An antibody at this site has to satisfy two kinds of chemistry at once. The surface mixes nonpolar leucines, valines and prolines with charged and amide side chains, much of it on loops that expose backbone. Covering the nonpolar parts is favorable, but any polar group buried along with them needs a partner to replace the water it loses.

The target is a DUF1840 domain-containing protein from Paraburkholderia, or possibly one domain of it: MLVTFQSPATPDVVMLRDLAQYLLGLIGKRLDRQGVIVHNDLPEAIRRLEAAIEDDAQSGTVYETPTSRADHHKSGLSQRAWPFLDMLREAKRQDADILWGL

The starting binder is an antibody Fv: VH: EVQLQQSGPELVKPGASVKVSCKASGYTFALDIRYWVKQSHGKSLEWIGYILTNGGSRSYNQKFKGKATLTVDKSSSTAFMHLNSLTSEDSAVYYCARGPPGRFYSFAYWGQGTSVTVSS VL: DIVLTQSPASLAVSLGQRATISCKASQSRSTYFRSKINWYQQKPGQPPKLLIYAASNLASAIPARFSGSGSGTDFTLNIHPVQEEDAATYYCQQSFYYPYTFGGGTKLEIK

A model of the two together, with the target as the first chain:
């Protein structure tokens, strides 16, 4: 149930499958058995994830109540996504790919 | 078991080109990384770059941009390295390599090497 | 580029003794640099063979007399006790910063 993302310039980033699928979905990717975020896609991936984190922090609507416990975890998106966002940023800096499932 | 089989030795004249192949056997992955490494006689190893065998990405050591071109035949899991405009400084053994499952940044599997000799 | 400086360039060690090989990186600002430090053995006419990955982890089928250590920019390969078949050239390598780079090698001879 764990997914391990790998890139040269960072430690491995390990997370539960559900979080991996959610984060990949935010950047327009599917969680396939094997996959890659190619270095040319990193700028757009970073923009999408940063935007999602900003939207989460601002609560997107005039009034939005806390929902279930799962949504409480979602309200902390920046903290839960930070290792992955850091990996994206470091991979972009080095023009490196990010892979999983190898 | 996993094997990387490289094409045979090349003896060529200055200015020529060569194409080295590296075929994986013992498994088939839809996505794999093939690294290329140069070793001049009696010297250390130099990383040339890599290519993803799905054709989706490649990366080069800047030193080898313009000298080496990496390609792949996705249907056969065969990677190729094309070296152009050869000089005596290109004479070396060239290796392809890959990592073990789950650790692609160490080179656990190596091809047998392809000797390229550039001689007038 | 990260330069990996190995020392000594060569050494001769008596059978059963300890061989110690040093690898020093020109820089690293990441505490994770060690996670991508590897060691290889190469005998004449053969491709390199992975011995140690992530600075200290023994690769599959490698005897326990090989060990790796280090952090920051300073890394060490130890061979104890040295056996006849350990005569080879040893390389450190980093896969953390592009381009990936290798040390200059250390030739081990058995007295």
């Amino acid at each position: 149930m764990l997914v391990t993302f790998q890139s040269p310039a960072t430690p491995d980033v390990v997370m539960l499958r559900d979080l991996a699928q959610y984060l990949l979905g935010l950047i327009g990717k599917r969680l396939d058995r094997q996959g890659v975020i190619v270095h040319n896609d990193l700028p757009e991936a970073i923009r999408r994830l940063e935007a999602a984190i900003e939207d989460d922090a601002q609560s997107g609507t005039v009034y939005e109540t806390p929902t279930s416990r799962a949504d409480h975890h979602k309200s902390g998106l920046s903290q839960r996504a930070w290792p992955f966002l850091d990996m994206l940023r470091e991979a972009k800096r080095q023009d490196a790919d990010i892979l999983w499932g190898l | 078991e996993v094997q990387l089989q490289q094409s045979g030795p090349e003896l060529v004249k200055p200015g020529a080109s060569v194409k080295v192949s590296c075929k994986a056997s013992g498994y088939t992955f839809a996505l794999d990384i093939r690294y290329w490494v140069k070793q001049s006689h009696g010297k250390s190893l130099e990383w040339i770059g890599y290519i993803l065998t799905n054709g989706g990405s490649r990366s080069y050591n800047q030193k080898f941009k313009g000298k080496a071109t990496l390609t792949v035949d996705k249907s056969s899991s065969t990677a190729f390295m094309h070296l152009n405009s050869l000089t005596s400084e290109d004479s070396a053994v060239y290796y392809c390599a890959r990592g073990p499952p789950g650790r692609f940044y160490s080179f656990a599997y190596w091809g047998q090497g392809t000797s390229v000799t550039v001689s007038s | 580029d990260i330069v990996l400086t190995q020392s000594p360039a060569s050494l001769a060690v008596s059978l059963g003794q300890r061989a110690t090989i040093s690898c020093k990186a020109s820089q690293s600002r990441s505490t994770y640099f060690r996670s991508k430090i590897n060691w290889y053995q190469q005998k004449p006419g053969q491709p390199p063979k992975l011995l140690i990955y992530a600075a200290s982890n023994l690769a599959s089928a490698i005897p326990a007399r090989f060990s790796g250590s280090g952090s920051g920019t300073d890394f060490t390969l130890n061979i104890h006790p040295v056996q006849e078949e350990d005569a080879a050239t040893y390389y450190c390598q980093q896969s953390f910063y592009y381009p990936y780079t290798f040390g200059g090698g250390t030739k081990l001879e058995i007295k």

Every structure and binding outcome described here is a computational prediction, not a measurement. Numbering runs sequentially along each chain. Binder residues are labelled heavy-chain or light-chain, and all others belong to the target. Each variant is built on and compared with the reference, the best design so far, which at first is the starting Fv.

## Light-chain S95Y, F96S and Y100F

All three substitutions lie in CDR-L3. Light-chain Ser95 grazes target Pro8, light-chain Phe96 packs against Ala9 and Thr10, and light-chain Tyr100 rests on Pro8. The variant is thought to leave the binder less able to bind the target, so the reference stays.

The new phenylalanine keeps the Pro8 contact, but the tyrosine and serine only brush that residue. Lost packing on Ala9 and Thr10, or the missing hydroxyl at light-chain position 100, may matter, but the effects cannot be separated.

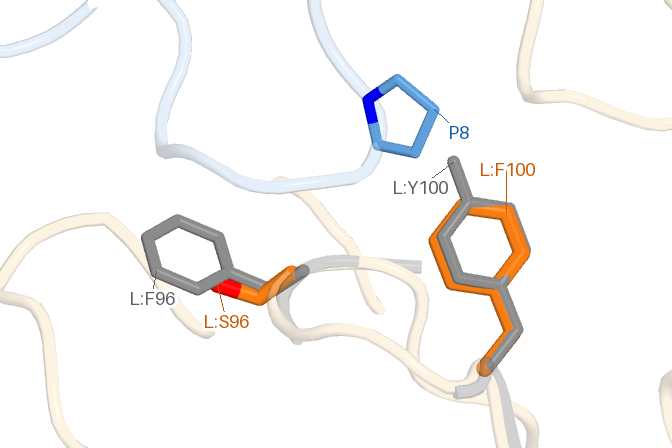
Light-chain F96S and Y100F near target Pro8, with the old binder laid onto the new pose, old side chains in gray, new ones in orange and target residues in blue. Only one of the repeated predictions is pictured each time, with dashes for its possible hydrogen bonds; only those that persist from model to model count as bonds in the text.

## Light-chain R34N

Light-chain Arg34, in CDR-L1, has no steady contact with the target. With R34N applied, binding is presumably enhanced, and this variant becomes the reference.

The asparagine makes no steady contact either. Elsewhere, heavy-chain Tyr105 gains packing on target Gln6 and Asp12, while heavy-chain Phe104 gains Ser7 and loses Leu99. The benefit is probably indirect, perhaps through how neighboring loops settle.

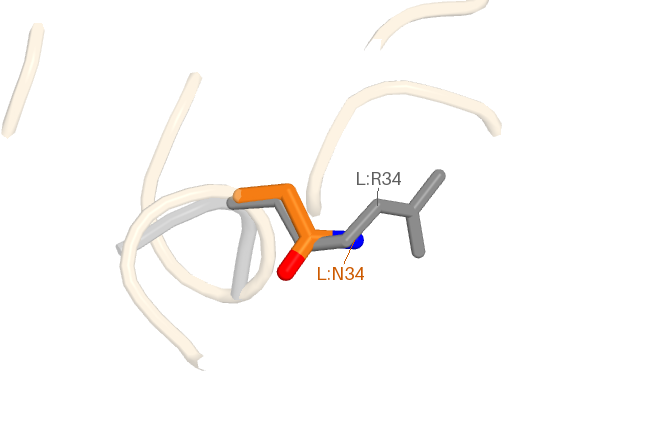
Light-chain R34N, with the old binder laid onto the new pose and no target residue close enough to draw.

## Heavy-chain L31I and F104P

Heavy-chain Leu31, in CDR-H1, covers target Gln34, Gly35, Leu99 and Leu102. Heavy-chain Phe104, in CDR-H3, lies against Gln6, Ser7, Pro8 and Leu102. Judged against the reference, the variant's predicted hold is neither firmer nor looser, and neither substitution is kept.

Isoleucine loses Leu99, and proline retains only Gln6 and Leu102. However, heavy-chain Tyr105 now packs against Ser7 and hydrogen-bonds to its backbone, although it gives up contacts with Gln6 and Asp12. Gains and losses may roughly cancel.

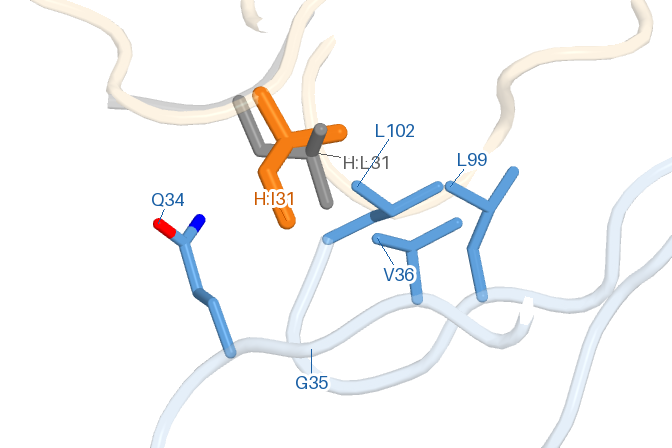
Heavy-chain L31I beside target Gln34, Gly35, Val36, Leu99 and Leu102.

## Light-chain T31L and Y98L

Light-chain Thr31 makes no steady target contact, while light-chain Tyr98, in CDR-L3, lies against Pro8, Ala9 and Gln94. This variant is expected to bind the target better, and both substitutions enter the reference.

Light-chain Leu31 also stays clear of the target. Light-chain Leu98 packs against Pro8, Ala9 and Ala96, and its backbone hydrogen-bonds to Gln94. Light-chain Tyr100 gains a hydrogen bond to the Pro8 backbone. Leucine plausibly fits these small nonpolar residues well, though the credit belongs to the pair of substitutions.

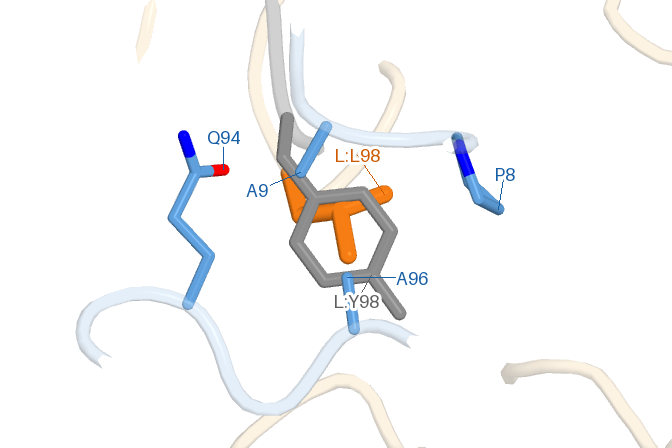
Light-chain Y98L among target Pro8, Ala9, Gln94 and Ala96.

## Heavy-chain L31E and R58S, light-chain Y97K

Heavy-chain Leu31 covers the patch around target Gly35 and Leu99, the backbone of heavy-chain Arg58 hydrogen-bonds to His39, and light-chain Tyr97 leans on Gln94. With these substitutions applied, binding is presumably much reduced, and the reference stands.

The pose shifts. The glutamate forms a salt bridge with target Arg33 but leaves the original patch, while the serine and lysine make only glancing contacts. A charge probably suits that largely nonpolar patch poorly, though any of the three changes could contribute.

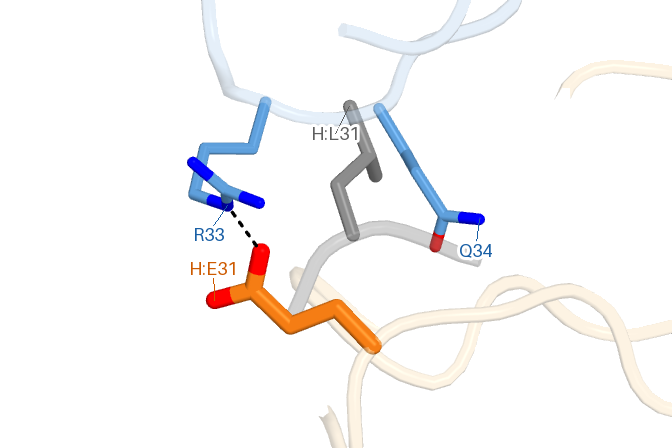
Heavy-chain L31E near target Arg33 and Gln34, with the old binder laid onto the new pose.

## Heavy-chain A30P and F104P, light-chain F96S

Heavy-chain Ala30 grazes target Gln34, heavy-chain Phe104 spans Gln6, Ser7, Pro8 and Leu102, and light-chain Phe96 now sits against Pro11. Judged against the reference, the variant's modelled hold is firmer, and all three substitutions are carried forward.

Heavy-chain Pro30 and light-chain Ser96 touch the target only lightly. Heavy-chain Pro104 keeps Gln6 and Leu102, heavy-chain Tyr105 again engages Ser7, and heavy-chain Leu52 gains Leu99. Prolines restrict backbone motion and may steady the loops. Yet F104P appeared earlier in a neutral variant and F96S in an unfavorable one, so neither can be credited alone.

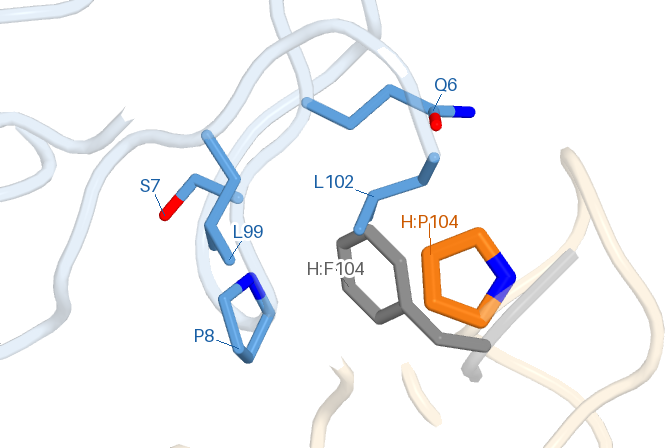
Heavy-chain F104P beside target Gln6, Ser7, Pro8, Leu99 and Leu102.

## Heavy-chain G102S

The backbone of heavy-chain Gly102, in CDR-H3, hydrogen-bonds to target Gln6. The G102S variant is thought to leave the binder just as able to bind, and the reference keeps glycine.

Serine only skims Gln6, while heavy-chain Pro101 picks up packing against Leu102. The lost hydrogen bond seems either minor or offset by that new contact.

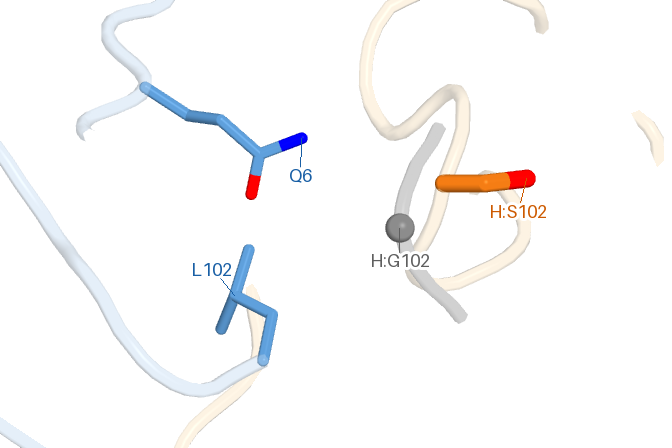
Heavy-chain G102S near target Gln6 and Leu102.

## Heavy-chain S57G

Heavy-chain Ser57, in CDR-H2, sits against target Val38 and hydrogen-bonds to His39 and Asp97. With S57G applied, predicted binding is sharply reduced, so serine stays.

Glycine merely brushes Val36, and the pose shifts, taking heavy-chain Leu31 off Gln34 and Gly35. This lone substitution shows how much a small residue can matter. A serine hydroxyl can both donate and accept hydrogen bonds, which likely anchors the loop between these polar partners. Glycine may also make the loop more flexible.

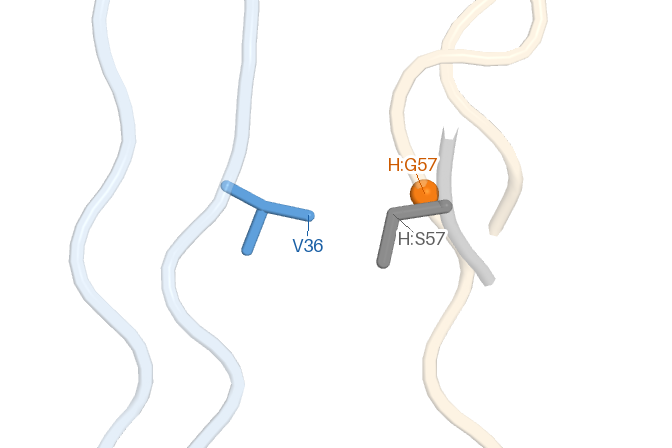
Heavy-chain S57G near target Val36, with the old binder laid onto the new pose.

## Heavy-chain F29N and Y35F, light-chain S96H

Heavy-chain Phe29 has no steady target contact, heavy-chain Tyr35 grazes Pro8, and light-chain Ser96 grazes Pro8 and Ala9. Against the reference, the variant's computed hold is looser, and it is set aside.

The asparagine gains a hydrogen bond to target Gln34, the new phenylalanine has no steady contact, and the histidine remains peripheral. Heavy-chain Ser57 loses its bond to His39, and heavy-chain Tyr105 its bond to Asp12. Residues with little direct contact may still support the loops that bind.

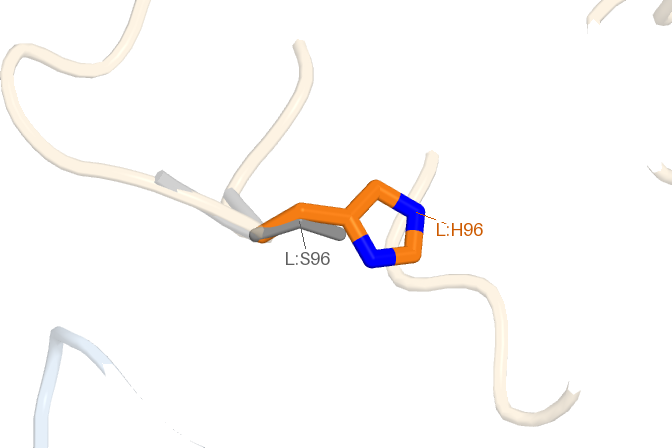
Light-chain S96H, with no target residue close enough to draw.

## Heavy-chain Y50S and light-chain S95T

Heavy-chain Tyr50 packs against target Pro8 and Asp97 and hydrogen-bonds to both the side chain and backbone of Asp97. Light-chain Ser95 is in slight contact with Pro8. The variant is thought to leave the binder far less able to bind, and the reference is unchanged.

Threonine stays marginal, while the new serine makes no steady contact. Losing the tyrosine is the likelier cause: serine has a hydroxyl too, but no ring to cover Pro8 or carry that hydroxyl out to Asp97.

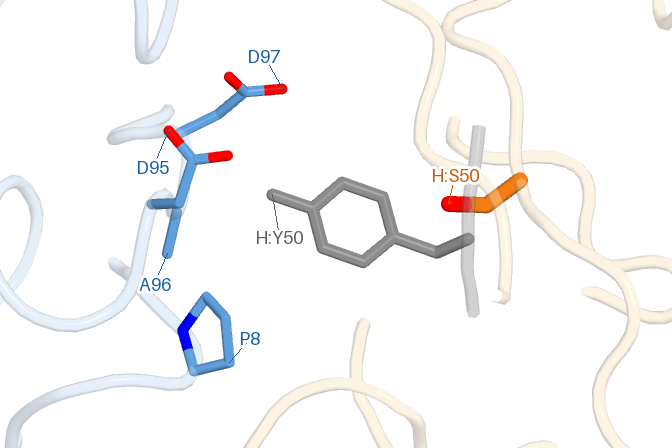
Heavy-chain Y50S with target Pro8, Asp95, Ala96 and Asp97.

## Heavy-chain L52F and light-chain Y32R

Heavy-chain Leu52 nestles against target Val36, Asp97 and Leu99, and light-chain Tyr32 lies on Pro11. With both substitutions applied, binding is presumably greatly reduced, and neither is kept.

The complex cannot be modelled with confidence, so there are no new contacts to interpret. Phenylalanine might crowd the leucine's space, or arginine might cover the proline poorly, but both are guesses.

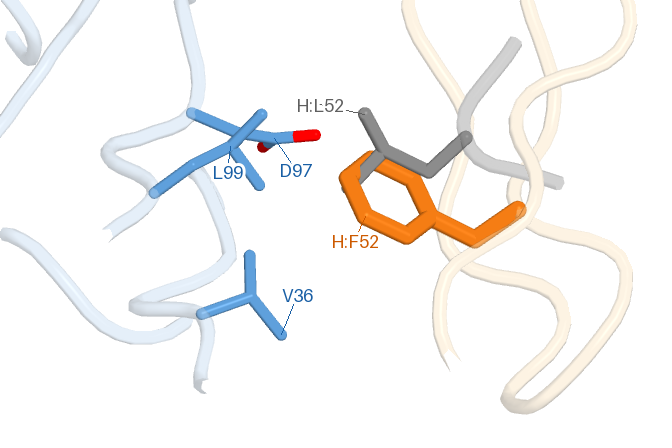
Heavy-chain L52F with target Val36, Asp97 and Leu99.

## Heavy-chain L52Y, G56P and Y105F

Heavy-chain Leu52 contacts target Val36, Asp97 and Leu99, and heavy-chain Gly56 skims Val38. Heavy-chain Tyr105 packs against Ser7 and Pro8 and hydrogen-bonds to Asp12 and the Ser7 backbone. The variant's predicted hold is much looser than that of the reference, which stays.

In a shifted pose, the new tyrosine only grazes Pro8 and Leu99, and the proline has no steady contact. Phenylalanine packs against Gln6, Ser7 and Pro8 but makes neither hydrogen bond. Both aromatic replacements of heavy-chain Leu52 accompany large losses, hinting at limited room, although neither is tested alone.

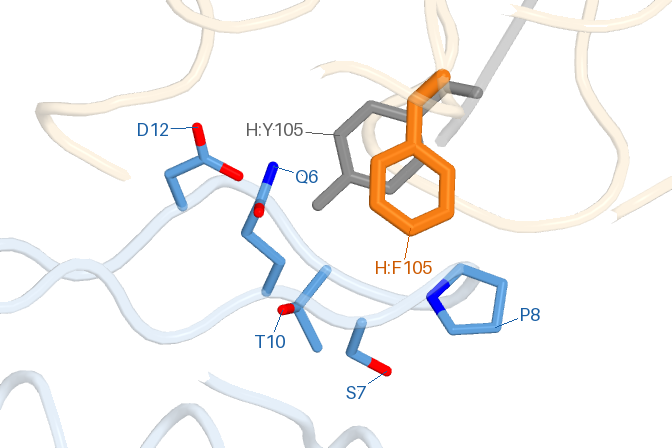
Heavy-chain Y105F beside target Gln6, Ser7, Pro8, Thr10 and Asp12.

## Light-chain Y100N

Light-chain Tyr100 packs against target Pro8 and hydrogen-bonds to its backbone. The Y100N variant is expected to be far less able to bind, so tyrosine remains.

Asparagine makes no steady contact. Heavy-chain Ile33 also loses Pro8, and heavy-chain Tyr50 loses its bond to the Asp97 backbone. A short amide apparently cannot replace a ring that covers the proline and places a hydroxyl at its carbonyl. The earlier unfavorable variant containing Y100F is consistent with this.

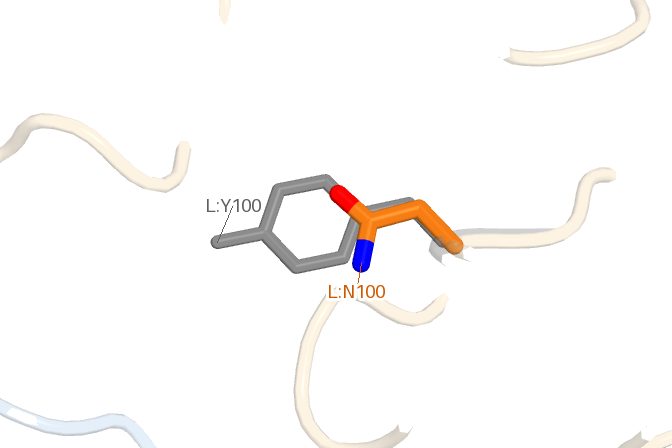
Light-chain Y100N, with the old binder laid onto the new pose and no target residue close enough to draw.

## Light-chain L98V

Light-chain Leu98 lies against target Pro8 and Ala9, with a backbone hydrogen bond to Gln94. With L98V applied, binding is presumably much reduced, and leucine is retained.

Valine instead contacts His39 and forms a backbone-to-backbone hydrogen bond with Asp95. Being nonpolar is apparently not enough here. Valine is shorter and branches closer to the backbone, so it probably cannot reach Pro8 and Ala9 as leucine and tyrosine do.

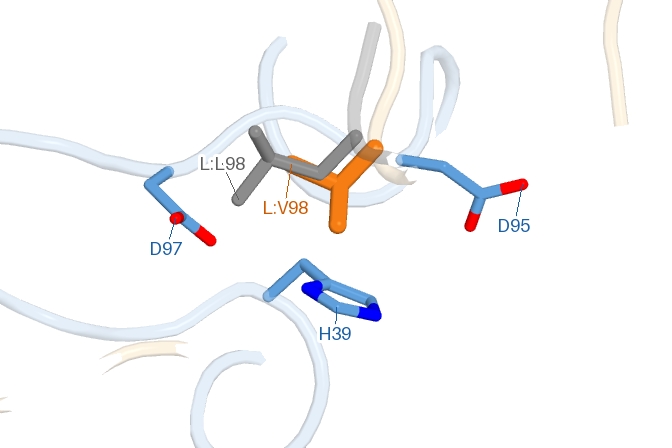
Light-chain L98V near target His39, Asp95 and Asp97, with the old binder laid onto the new pose.

## Heavy-chain G102R, light-chain Y32R and L98Q

Heavy-chain Gly102 bonds through its backbone to target Gln6, light-chain Tyr32 covers Pro11, and light-chain Leu98 contacts Pro8, Ala9 and Gln94. Judged against the reference, the variant's modelled hold is far looser, and it is dropped.

The pose shifts, leaving both arginines with only glancing contacts. The glutamine hydrogen-bonds to Asp97 but abandons Pro8 and Ala9. Losing nonpolar cover on this loop is a plausible cause, though no substitution is isolated.

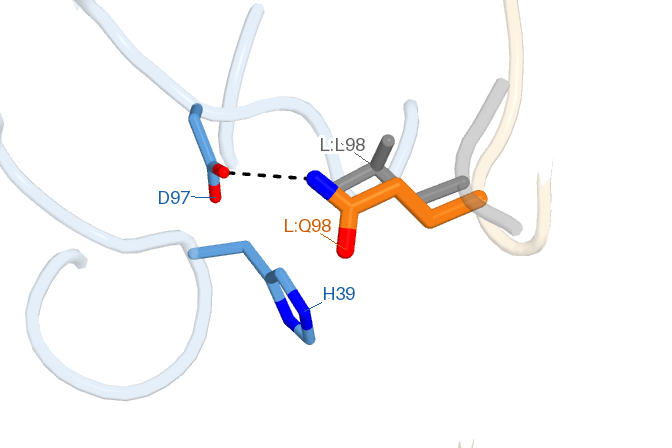
Light-chain L98Q near target His39 and Asp97, with the old binder laid onto the new pose.

## Heavy-chain S57W and S59K, light-chain Y97N

Heavy-chain Ser57 touches target Val38 and bonds to His39 and Asp97, heavy-chain Ser59 hydrogen-bonds to the Asp95 backbone, and light-chain Tyr97 now only skims Gln94. The variant is thought to leave the binder much less able to bind, and the reference stands.

Tryptophan keeps Val38 but loses both hydrogen bonds, lysine forms a salt bridge with Asp95, and asparagine stays marginal. Given the S57G result, losing heavy-chain Ser57 is a likely cause, and the salt bridge does not make up the deficit.

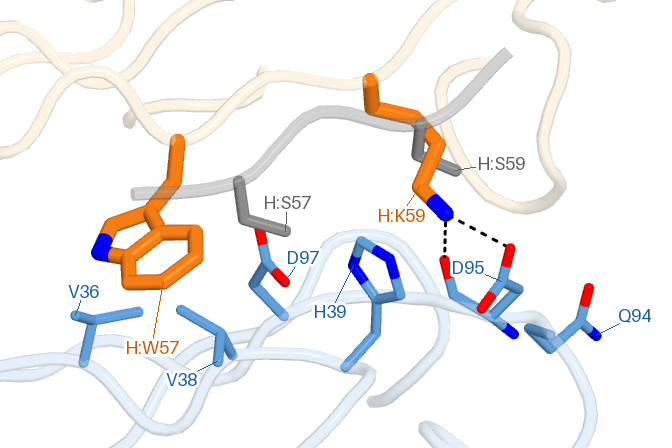
Heavy-chain S57W and S59K with target Val36, Val38, His39, Gln94, Asp95 and Asp97.

## What the target wants from a binder

The best design carries heavy-chain A30P and F104P with light-chain T31L, R34N, F96S and Y98L. It is predicted to bind far better than the starting Fv, with a confidently modelled interface.

Its sequence is: VH: EVQLQQSGPELVKPGASVKVSCKASGYTFPLDIRYWVKQSHGKSLEWIGYILTNGGSRSYNQKFKGKATLTVDKSSSTAFMHLNSLTSEDSAVYYCARGPPGRPYSFAYWGQGTSVTVSS VL: DIVLTQSPASLAVSLGQRATISCKASQSRSLYFNSKINWYQQKPGQPPKLLIYAASNLASAIPARFSGSGSGTDFTLNIHPVQEEDAATYYCQQSSYLPYTFGGGTKLEIK

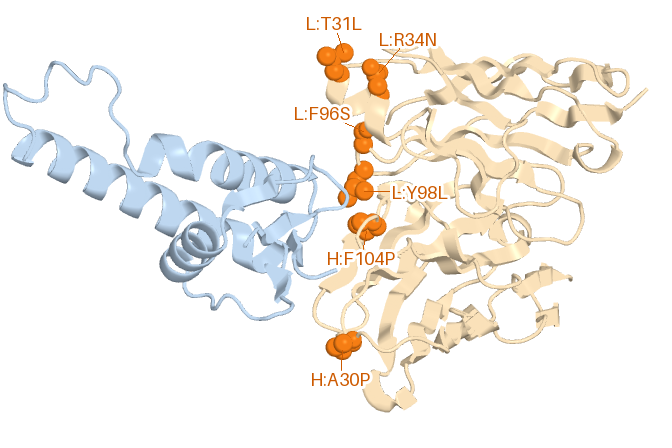
The final complex, with the target in pale blue, the binder in pale orange and side chains that differ from the start as orange spheres.

The predictions favor surrounding target Pro8 with rings and aliphatic side chains: heavy-chain Ile33, Tyr50 and Tyr105, and light-chain Leu98 and Tyr100. Tyrosine suits this site because it packs while also bonding to Asp97, Asp12 or exposed backbone. Around target His39 and Asp97, the predictions favor the small hydroxyl of heavy-chain Ser57. The patch around Gly35, Val36, Leu99 and Leu102 appears best served by heavy-chain Leu31 and Leu52, with heavy-chain Pro104 alongside. Single substitutions give the firmest support to heavy-chain Ser57 and light-chain Leu98 and Tyr100, and show that heavy-chain position 102 tolerates serine.

The predictions disfavor shortening any of those three anchors. More tentatively, they argue against aromatics at heavy-chain position 52, charges at heavy-chain position 31 or light-chain position 32, and trading established packing and hydrogen bonds for a new salt bridge.